Minibinder variants against a DUF305 domain-containing protein

The starting design is an 86-residue minibinder that rests its third and fourth helices against a DUF305 domain-containing protein from Alphaproteobacteria. Every structure and binding outcome here comes from prediction rather than measurement.

Target sequence: MKPFALILGALALTACGGQPPATSYQTDGAPDPHGDAMHAAPNDTEATRAYKQSMTAMMTDAPPFTGDADVDFMQQMRVHHVAAVAMARAELAHGKDAEVRKLAQTVIEAQQQEIAQIDRWLRAKGR

Starting binder: SREAMRLLAMAIRATDDEPRFMRLVDRLLRLLSEDEELIDTFRRKARSLIRRANNNPDPRVRQAVYDQAMFLLEYFAKYVGGAAAQ

Structure prediction before any mutation:
């Protein structure tokens, strides 16, 4: 089973479309009925709030691109991993399905190890 | 909103002029939120990105970091700002 990090990578591809695509994303600014999903709405459950917060933190914590493919990969993947761990912890705090909870635990363990690997690599490159 | 989209379009054209860019960013953030901590977080990140872009001699990297700054602001406008403070 592939890790959910690939799903977050697909969302990063959406962010990489910083050149304005010819999509409805730039329409007349009227609220898309589904386009408000990430807002901190008053009626959000605790789980939804936590998921929204981890996605927002990913956007605010992402380091600027350097143009070096290896550095950019390691820096951006680290940010996505931190967000995935936060989402998995929210699943363990609020989720009830045993299969989903087991996946969340596996995500935490694997991605914390990868964060440590990324940190060692970055340190060796310029710490 | 149409005003948010106009501010984003103006900000795209001002990325190499930090003072003008940041005035447009401030207007955009305050148009869409009353949460000062949230505004400050996004404002500081946008400023950091623009400064790093403008100090980079490689035009391809400059443009990539400008794109990051604009994605940050578009994310705010689409997903973070709005009536959440009300």
């Amino acid at each position: 089973m592939k890790p959910f990090a690939l799903i977050l990578g697909a969302l990063a591809l959406t962010a990489c479309g910083g050149q304005p695509p010819a999509t409805s994303y730039q329409t007349d600014g009227a609220p898309d009925p589904h386009g408000d999903a990430m807002h901190a709405a008053p009626n959000d459950t605790e789980a939804t709030r936590a998921y929204k917060q981890s996605m927002t933190a990913m956007m605010t914590d992402a380091p600027p691109f350097t143009g070096d493919a290896d550095v950019d990969f390691m820096q951006q993947m680290r940010v996505h991993h931190v967000a995935a761990v936060a989402m998995a912890r929210a699943e363990l705090a609020h989720g009830k399905d045993a299969e989903v909870r087991k996946l969340a635990q596996t995500v935490i363990e694997a991605q914390q190890q990868e964060i440590a690997q990324i940190d060692r690599w970055l340190r060796a490159k310029g710490r | 909103s149409r005003e948010a989209m106009r501010l984003l379009a103006m900000a795209i054209r001002a990325t190499d002029d930090e003072p003008r860019f940041m005035r447009l960013v401030d207007r955009l953030l305050r148009l869409l939120s009353e949460d000062e901590e949230l505004i400050d977080t996004f404002r500081r990140k946008a400023r950091s990105l623009i400064r790093r872009a403008n100090n980079n001699p490689d035009p391809r990297v400059r443009q990539a970091v400008y794109d990051q700054a604009m994605f940050l602001l578009e994310y705010f406008a689409k997903y973070v700002g709005g009536a959440a403070a009300q």

On binder helix 3, T41, F42 and K45 gather around target T60, while L49 and R52 meet target P64. On helix 4, V61, A64, V65 and Q68 follow the target's P63–T66 loop, and F71, L72 and Y75 lie against its helical M59. Binder Y79, V80 and G81 hydrogen-bond through their backbones to target H39. This design is the current lead until a variant outranks it.

Trial 1. What do A77→L, V80→H and G81→H do?

Prediction: The effect is strongly negative, and no reliable pose emerges. Binder A77 has no steady contact, but V80 and G81 bond to target H39 where helix 4 ends. Histidines may distort that turn, particularly in place of flexible glycine, though the mutations are not tested separately.

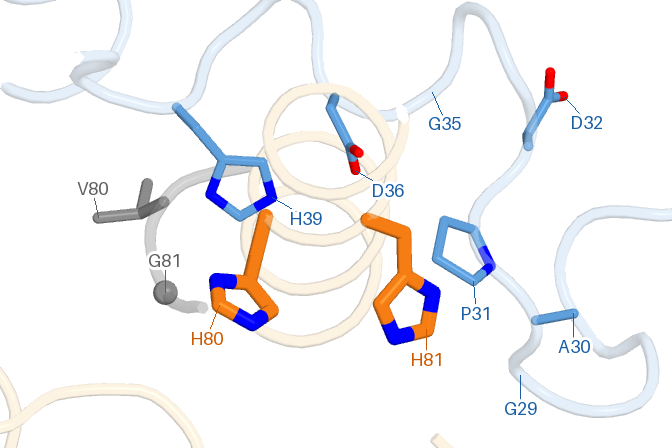
V80→H and G81→H overlaid on the earlier pose near target D36 and H39, with old side chains gray, new ones orange and target residues blue. Here and below, any dashes link polar atoms that lie close in one sampled model; a bond that most other predictions lack is treated as absent in the text.

Trial 2. How does T41→H fare alone?

Prediction: The modelled interaction gets much weaker. Binder T41 sits against target T60, and with histidine there the binder cannot be placed confidently. The ring is probably too bulky for a spot that accommodates threonine.

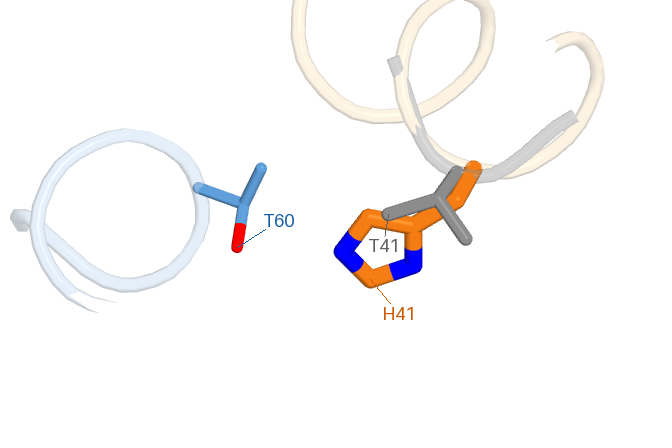
T41→H overlaid on the earlier pose beside target T60.

Trial 3. What follows from F71→Q, Y75→V and V80→F?

Prediction: This set is predicted to destabilize the complex greatly, leaving its arrangement uncertain. Binder F71 and Y75 both cover target M59, with Y75 also reaching T56. Valine may be too short to replace that tyrosine, although either accompanying mutation could contribute.

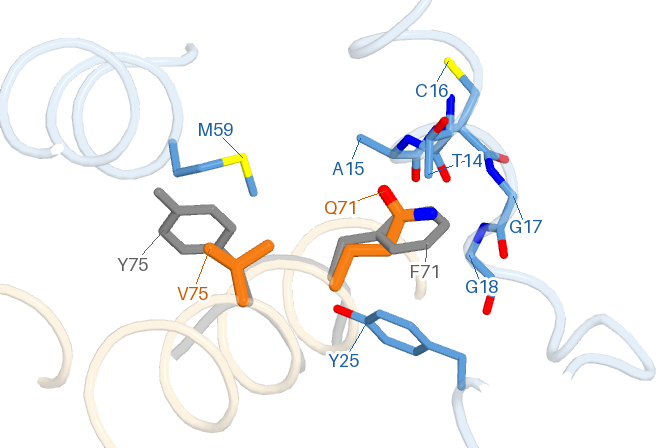
F71→Q and Y75→V on the earlier pose, with target C16, Y25 and M59.

Trial 4. What about R2→M, A77→V and A84→K?

Prediction: Modelled binding is about the same, so the current lead stays. The pose shifts, but none of these binder positions touches the target steadily before or after, which may explain the tolerance.

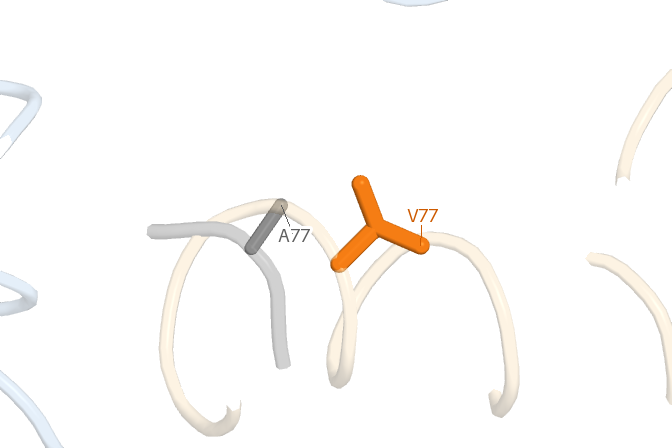
A77→V, with no target residue near enough to show.

Trial 5. How does the binder respond to S1→Y, F71→L and Y75→T?

Prediction: It is expected to bind far more weakly, with no dependable pose. Binder S1 has no steady contact to lose, so suspicion falls on the rings over target M59. As in trial 3, both are replaced together, hiding their individual roles.

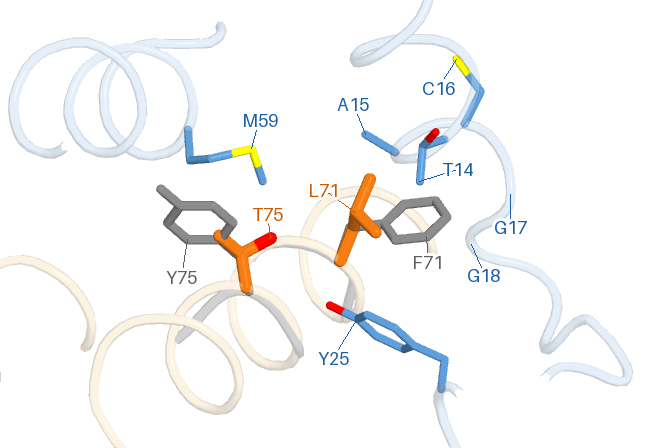
F71→L and Y75→T on the earlier pose, near target C16, Y25 and M59.

Trial 6. What happens with F71→A and A84→S?

Prediction: The effect is positive, and both mutations enter the current lead. Binder A71 only grazes target M59, where phenylalanine lay against it, and position 84 has no steady contact either way. The pose shifts, and binder V65 leaves target P64. These losses do not explain the gain, though a smaller residue 71 may let the helix settle better. Since the F71 ring is dispensable here, losing Y75 becomes the likelier problem in trials 3 and 5.

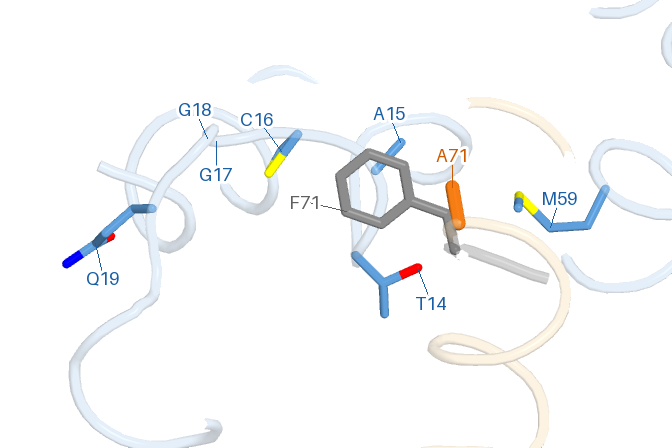
F71→A with target M59 and the T14–Q19 stretch.

Trial 7. What comes of R2→N, Q68→M and Q86→L?

Prediction: The modelled interaction weakens sharply, and the pose becomes unreliable. Binder R2 and Q86 have little or no contact, whereas Q68 hydrogen-bonds to the backbone of target P63 and F65. Methionine has similar length but lacks the amide for those bonds, a plausible cause.

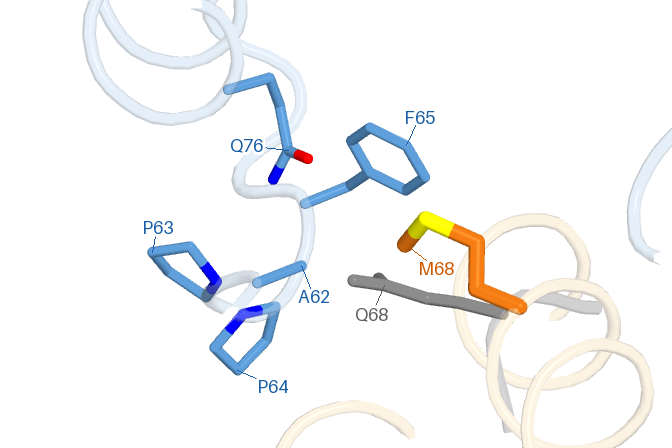
Q68→M on the earlier pose, beside target A62–F65 and Q76.

Trial 8. What does Y75→F do alone?

Prediction: Expected binding is essentially unchanged, and the mutation is not kept. Phenylalanine preserves the packing against target M38, T56 and M59 but gives up the hydrogen bond to T56, suggesting that the ring matters more than the hydroxyl. As the pose adjusts, binder V65 regains target P64 and binder Y79 gains a backbone bond to target M38, while some bonding to target H39 disappears.

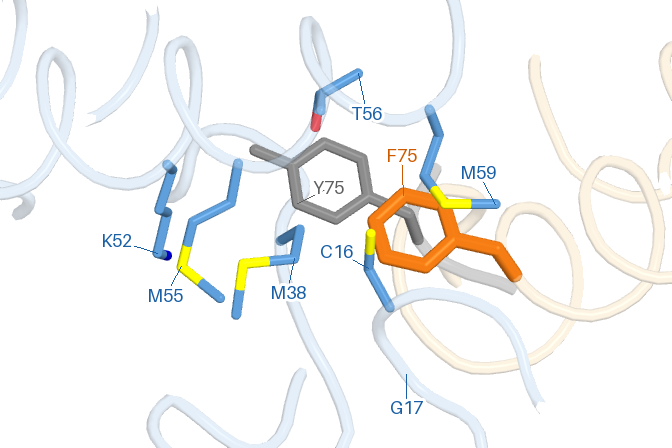
Y75→F among target M38, T56 and M59.

Trial 9. How do R52→W, A71→S and Y79→K fare?

Prediction: They are predicted to destabilize the complex severely, and no trustworthy pose remains. In the current lead, binder Y79 lies against target L13, T14 and M38 and bonds through its backbone to H39. Charged lysine probably replaces that ring poorly, but tryptophan at binder position 52 could also crowd target P64.

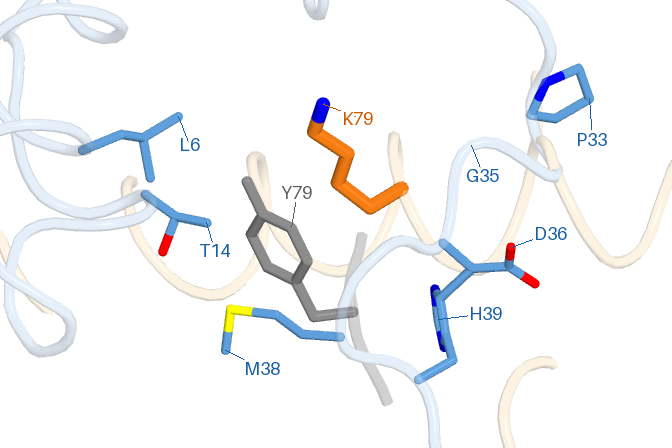
Y79→K on the earlier pose, near target T14, M38 and H39.

Trial 10. And V61→L, E74→N and Y79→E?

Prediction: The effect is strongly negative, with the binder's placement unresolved. Another charged residue replaces binder Y79, again possibly spoiling its largely nonpolar packing. However, binder V61 touches target T66 and binder E74 brushes target Y25, so the cause may be shared.

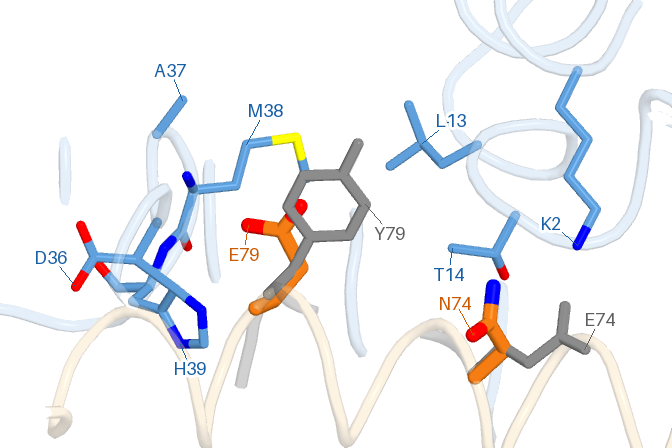
Y79→E and E74→N on the earlier pose, with target L13, T14, M38 and H39.

Trial 11. What is the effect of Y75→N with A83→T?

Prediction: Binding is expected to be much weaker, and no convincing pose forms. Small, polar asparagine is unlikely to cover target M38, T56 and M59 as tyrosine or phenylalanine can. Threonine may also fit poorly where binder A83 meets target H39 and A40.

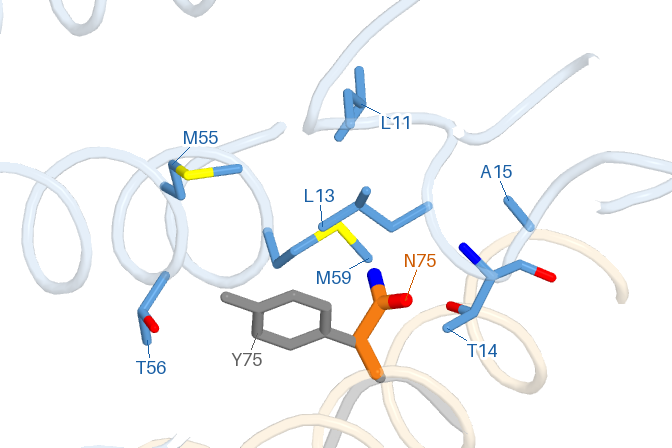
Y75→N on the earlier pose, facing target M55, T56 and M59.

Trial 12. What happens with E74→L alone?

Prediction: The modelled interaction gets far weaker, leaving no reliable pose. Binder E74 makes only glancing contact with target Y25, so the contacts do not explain so large an effect.

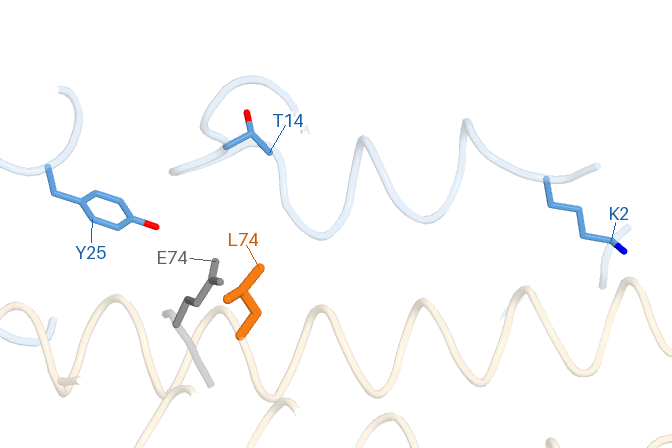
E74→L with target K2, T14 and Y25.

Trial 13. What does S48→E do?

Prediction: It is predicted to stabilize the complex and joins the current lead. Binder S48 has no steady contact, whereas glutamate reaches target P64. Its longer carbon chain can rest against the proline ring, so reach may matter more than charge. The gain comes despite a shift that costs backbone hydrogen bonds from binder K78 and Y79 to target H39.

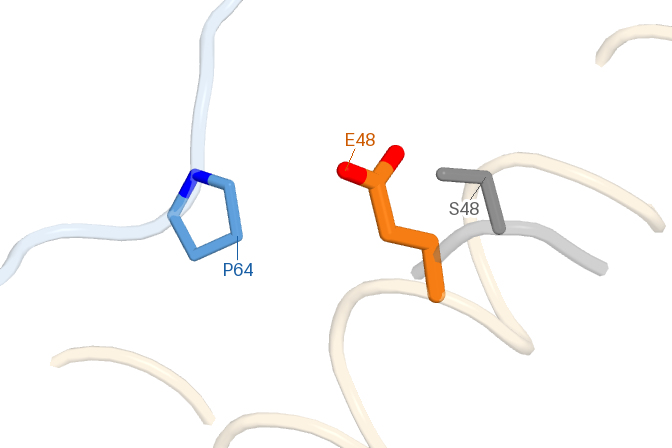
S48→E beside target P64.

Trial 14. How do L38→M, Q68→Y and Y75→F fare together?

Prediction: The effect is heavily negative, and the pose is uncertain. Binder L38 has no steady contact and Y75→F is neutral in trial 8, which points toward Q68→Y. A bulky ring probably cannot reproduce glutamine's bonds to the backbone of target P63 and F65.

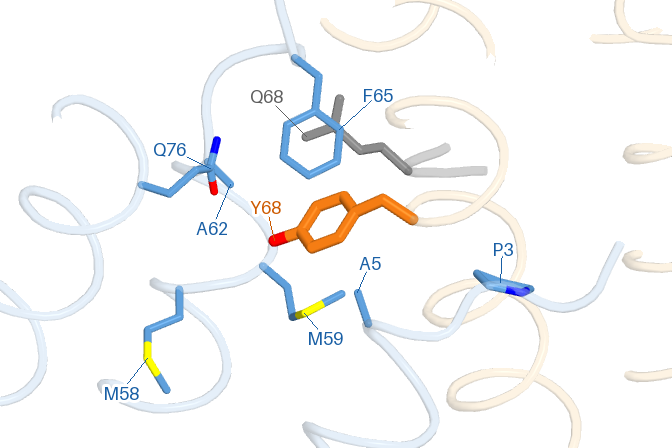
Q68→Y on the earlier pose, near target M59, A62 and F65.

Trial 15. What follows from M5→N, R52→A and R60→D?

Prediction: This variant is predicted to bind more tightly and becomes the current lead. Binder A52 still touches target P64, so that contact does not require arginine's length. Binder positions 5 and 60 make no steady contact before or after, while a shift brings Y75 against target M38. That packing may help, as might the reduced positive charge, but no single mutation can be credited.

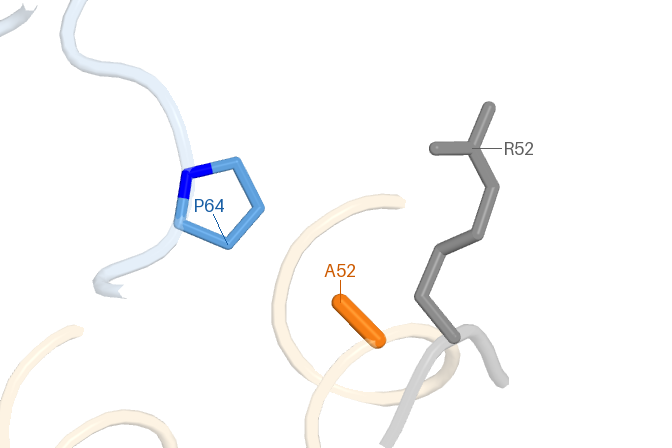
R52→A beside target P64.

Trial 16. What about E74→D and V80→T?

Prediction: The modelled interaction holds about level, and neither mutation is kept. Binder position 74 has no steady contact in either design, and T80 loses valine's faint contacts with target M38, H39 and T56. Binder Y75 gains a bond to the target T56 backbone, perhaps offsetting packing lost by binder L72 and Y79. Unlike leucine, aspartate preserves the charge at 74, which may be why it is tolerated.

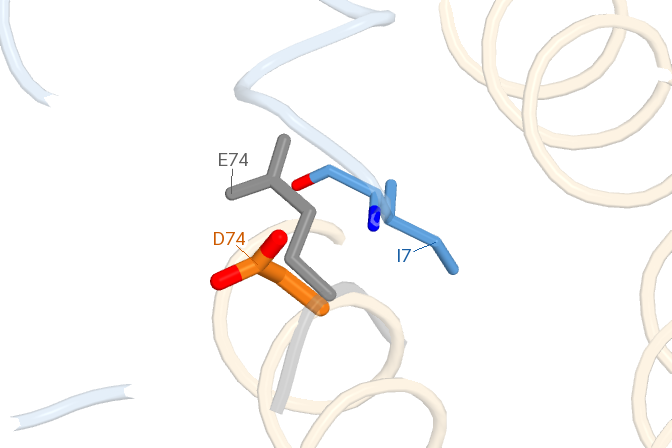
E74→D near target I7, with the old binder overlaid on the new pose.

The best design overall comes from trial 15 and is predicted to bind far more tightly than the start, with a confidently modelled interface. It carries M5→N, S48→E, R52→A, R60→D, F71→A and A84→S.

Final binder: SREANRLLAMAIRATDDEPRFMRLVDRLLRLLSEDEELIDTFRRKARELIRAANNNPDPDVRQAVYDQAMALLEYFAKYVGGASAQ

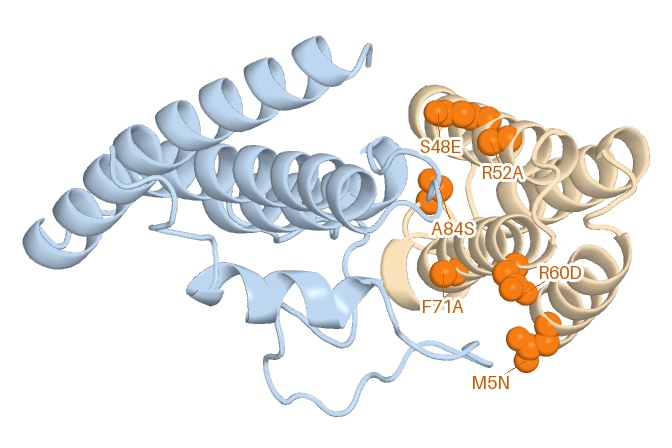
The final complex, with the target pale blue, the binder pale orange and side chains that differ from the start as orange spheres.

What does this target want from a binder? Along the target's P63–T66 loop, the predictions favor glutamine at binder position 68 for backbone hydrogen bonds, with binder E48, L49, A52 and V65 surrounding target P64. Against the target helix bearing T56, M59 and T60, they favor the binder's compact T41 and an aromatic ring at 75, alongside nonpolar F42 and L72, while alanine suffices at 71. Near target M38 and H39, they favor keeping binder Y79.

The predictions argue against histidine at binder position 41 and leucine at 74, where an acidic residue appears safer. Less certainly, because the mutations come in groups, they disfavor replacing Q68, shrinking Y75 to a nonaromatic residue, putting a charge at 79, or placing histidines at 80 and 81.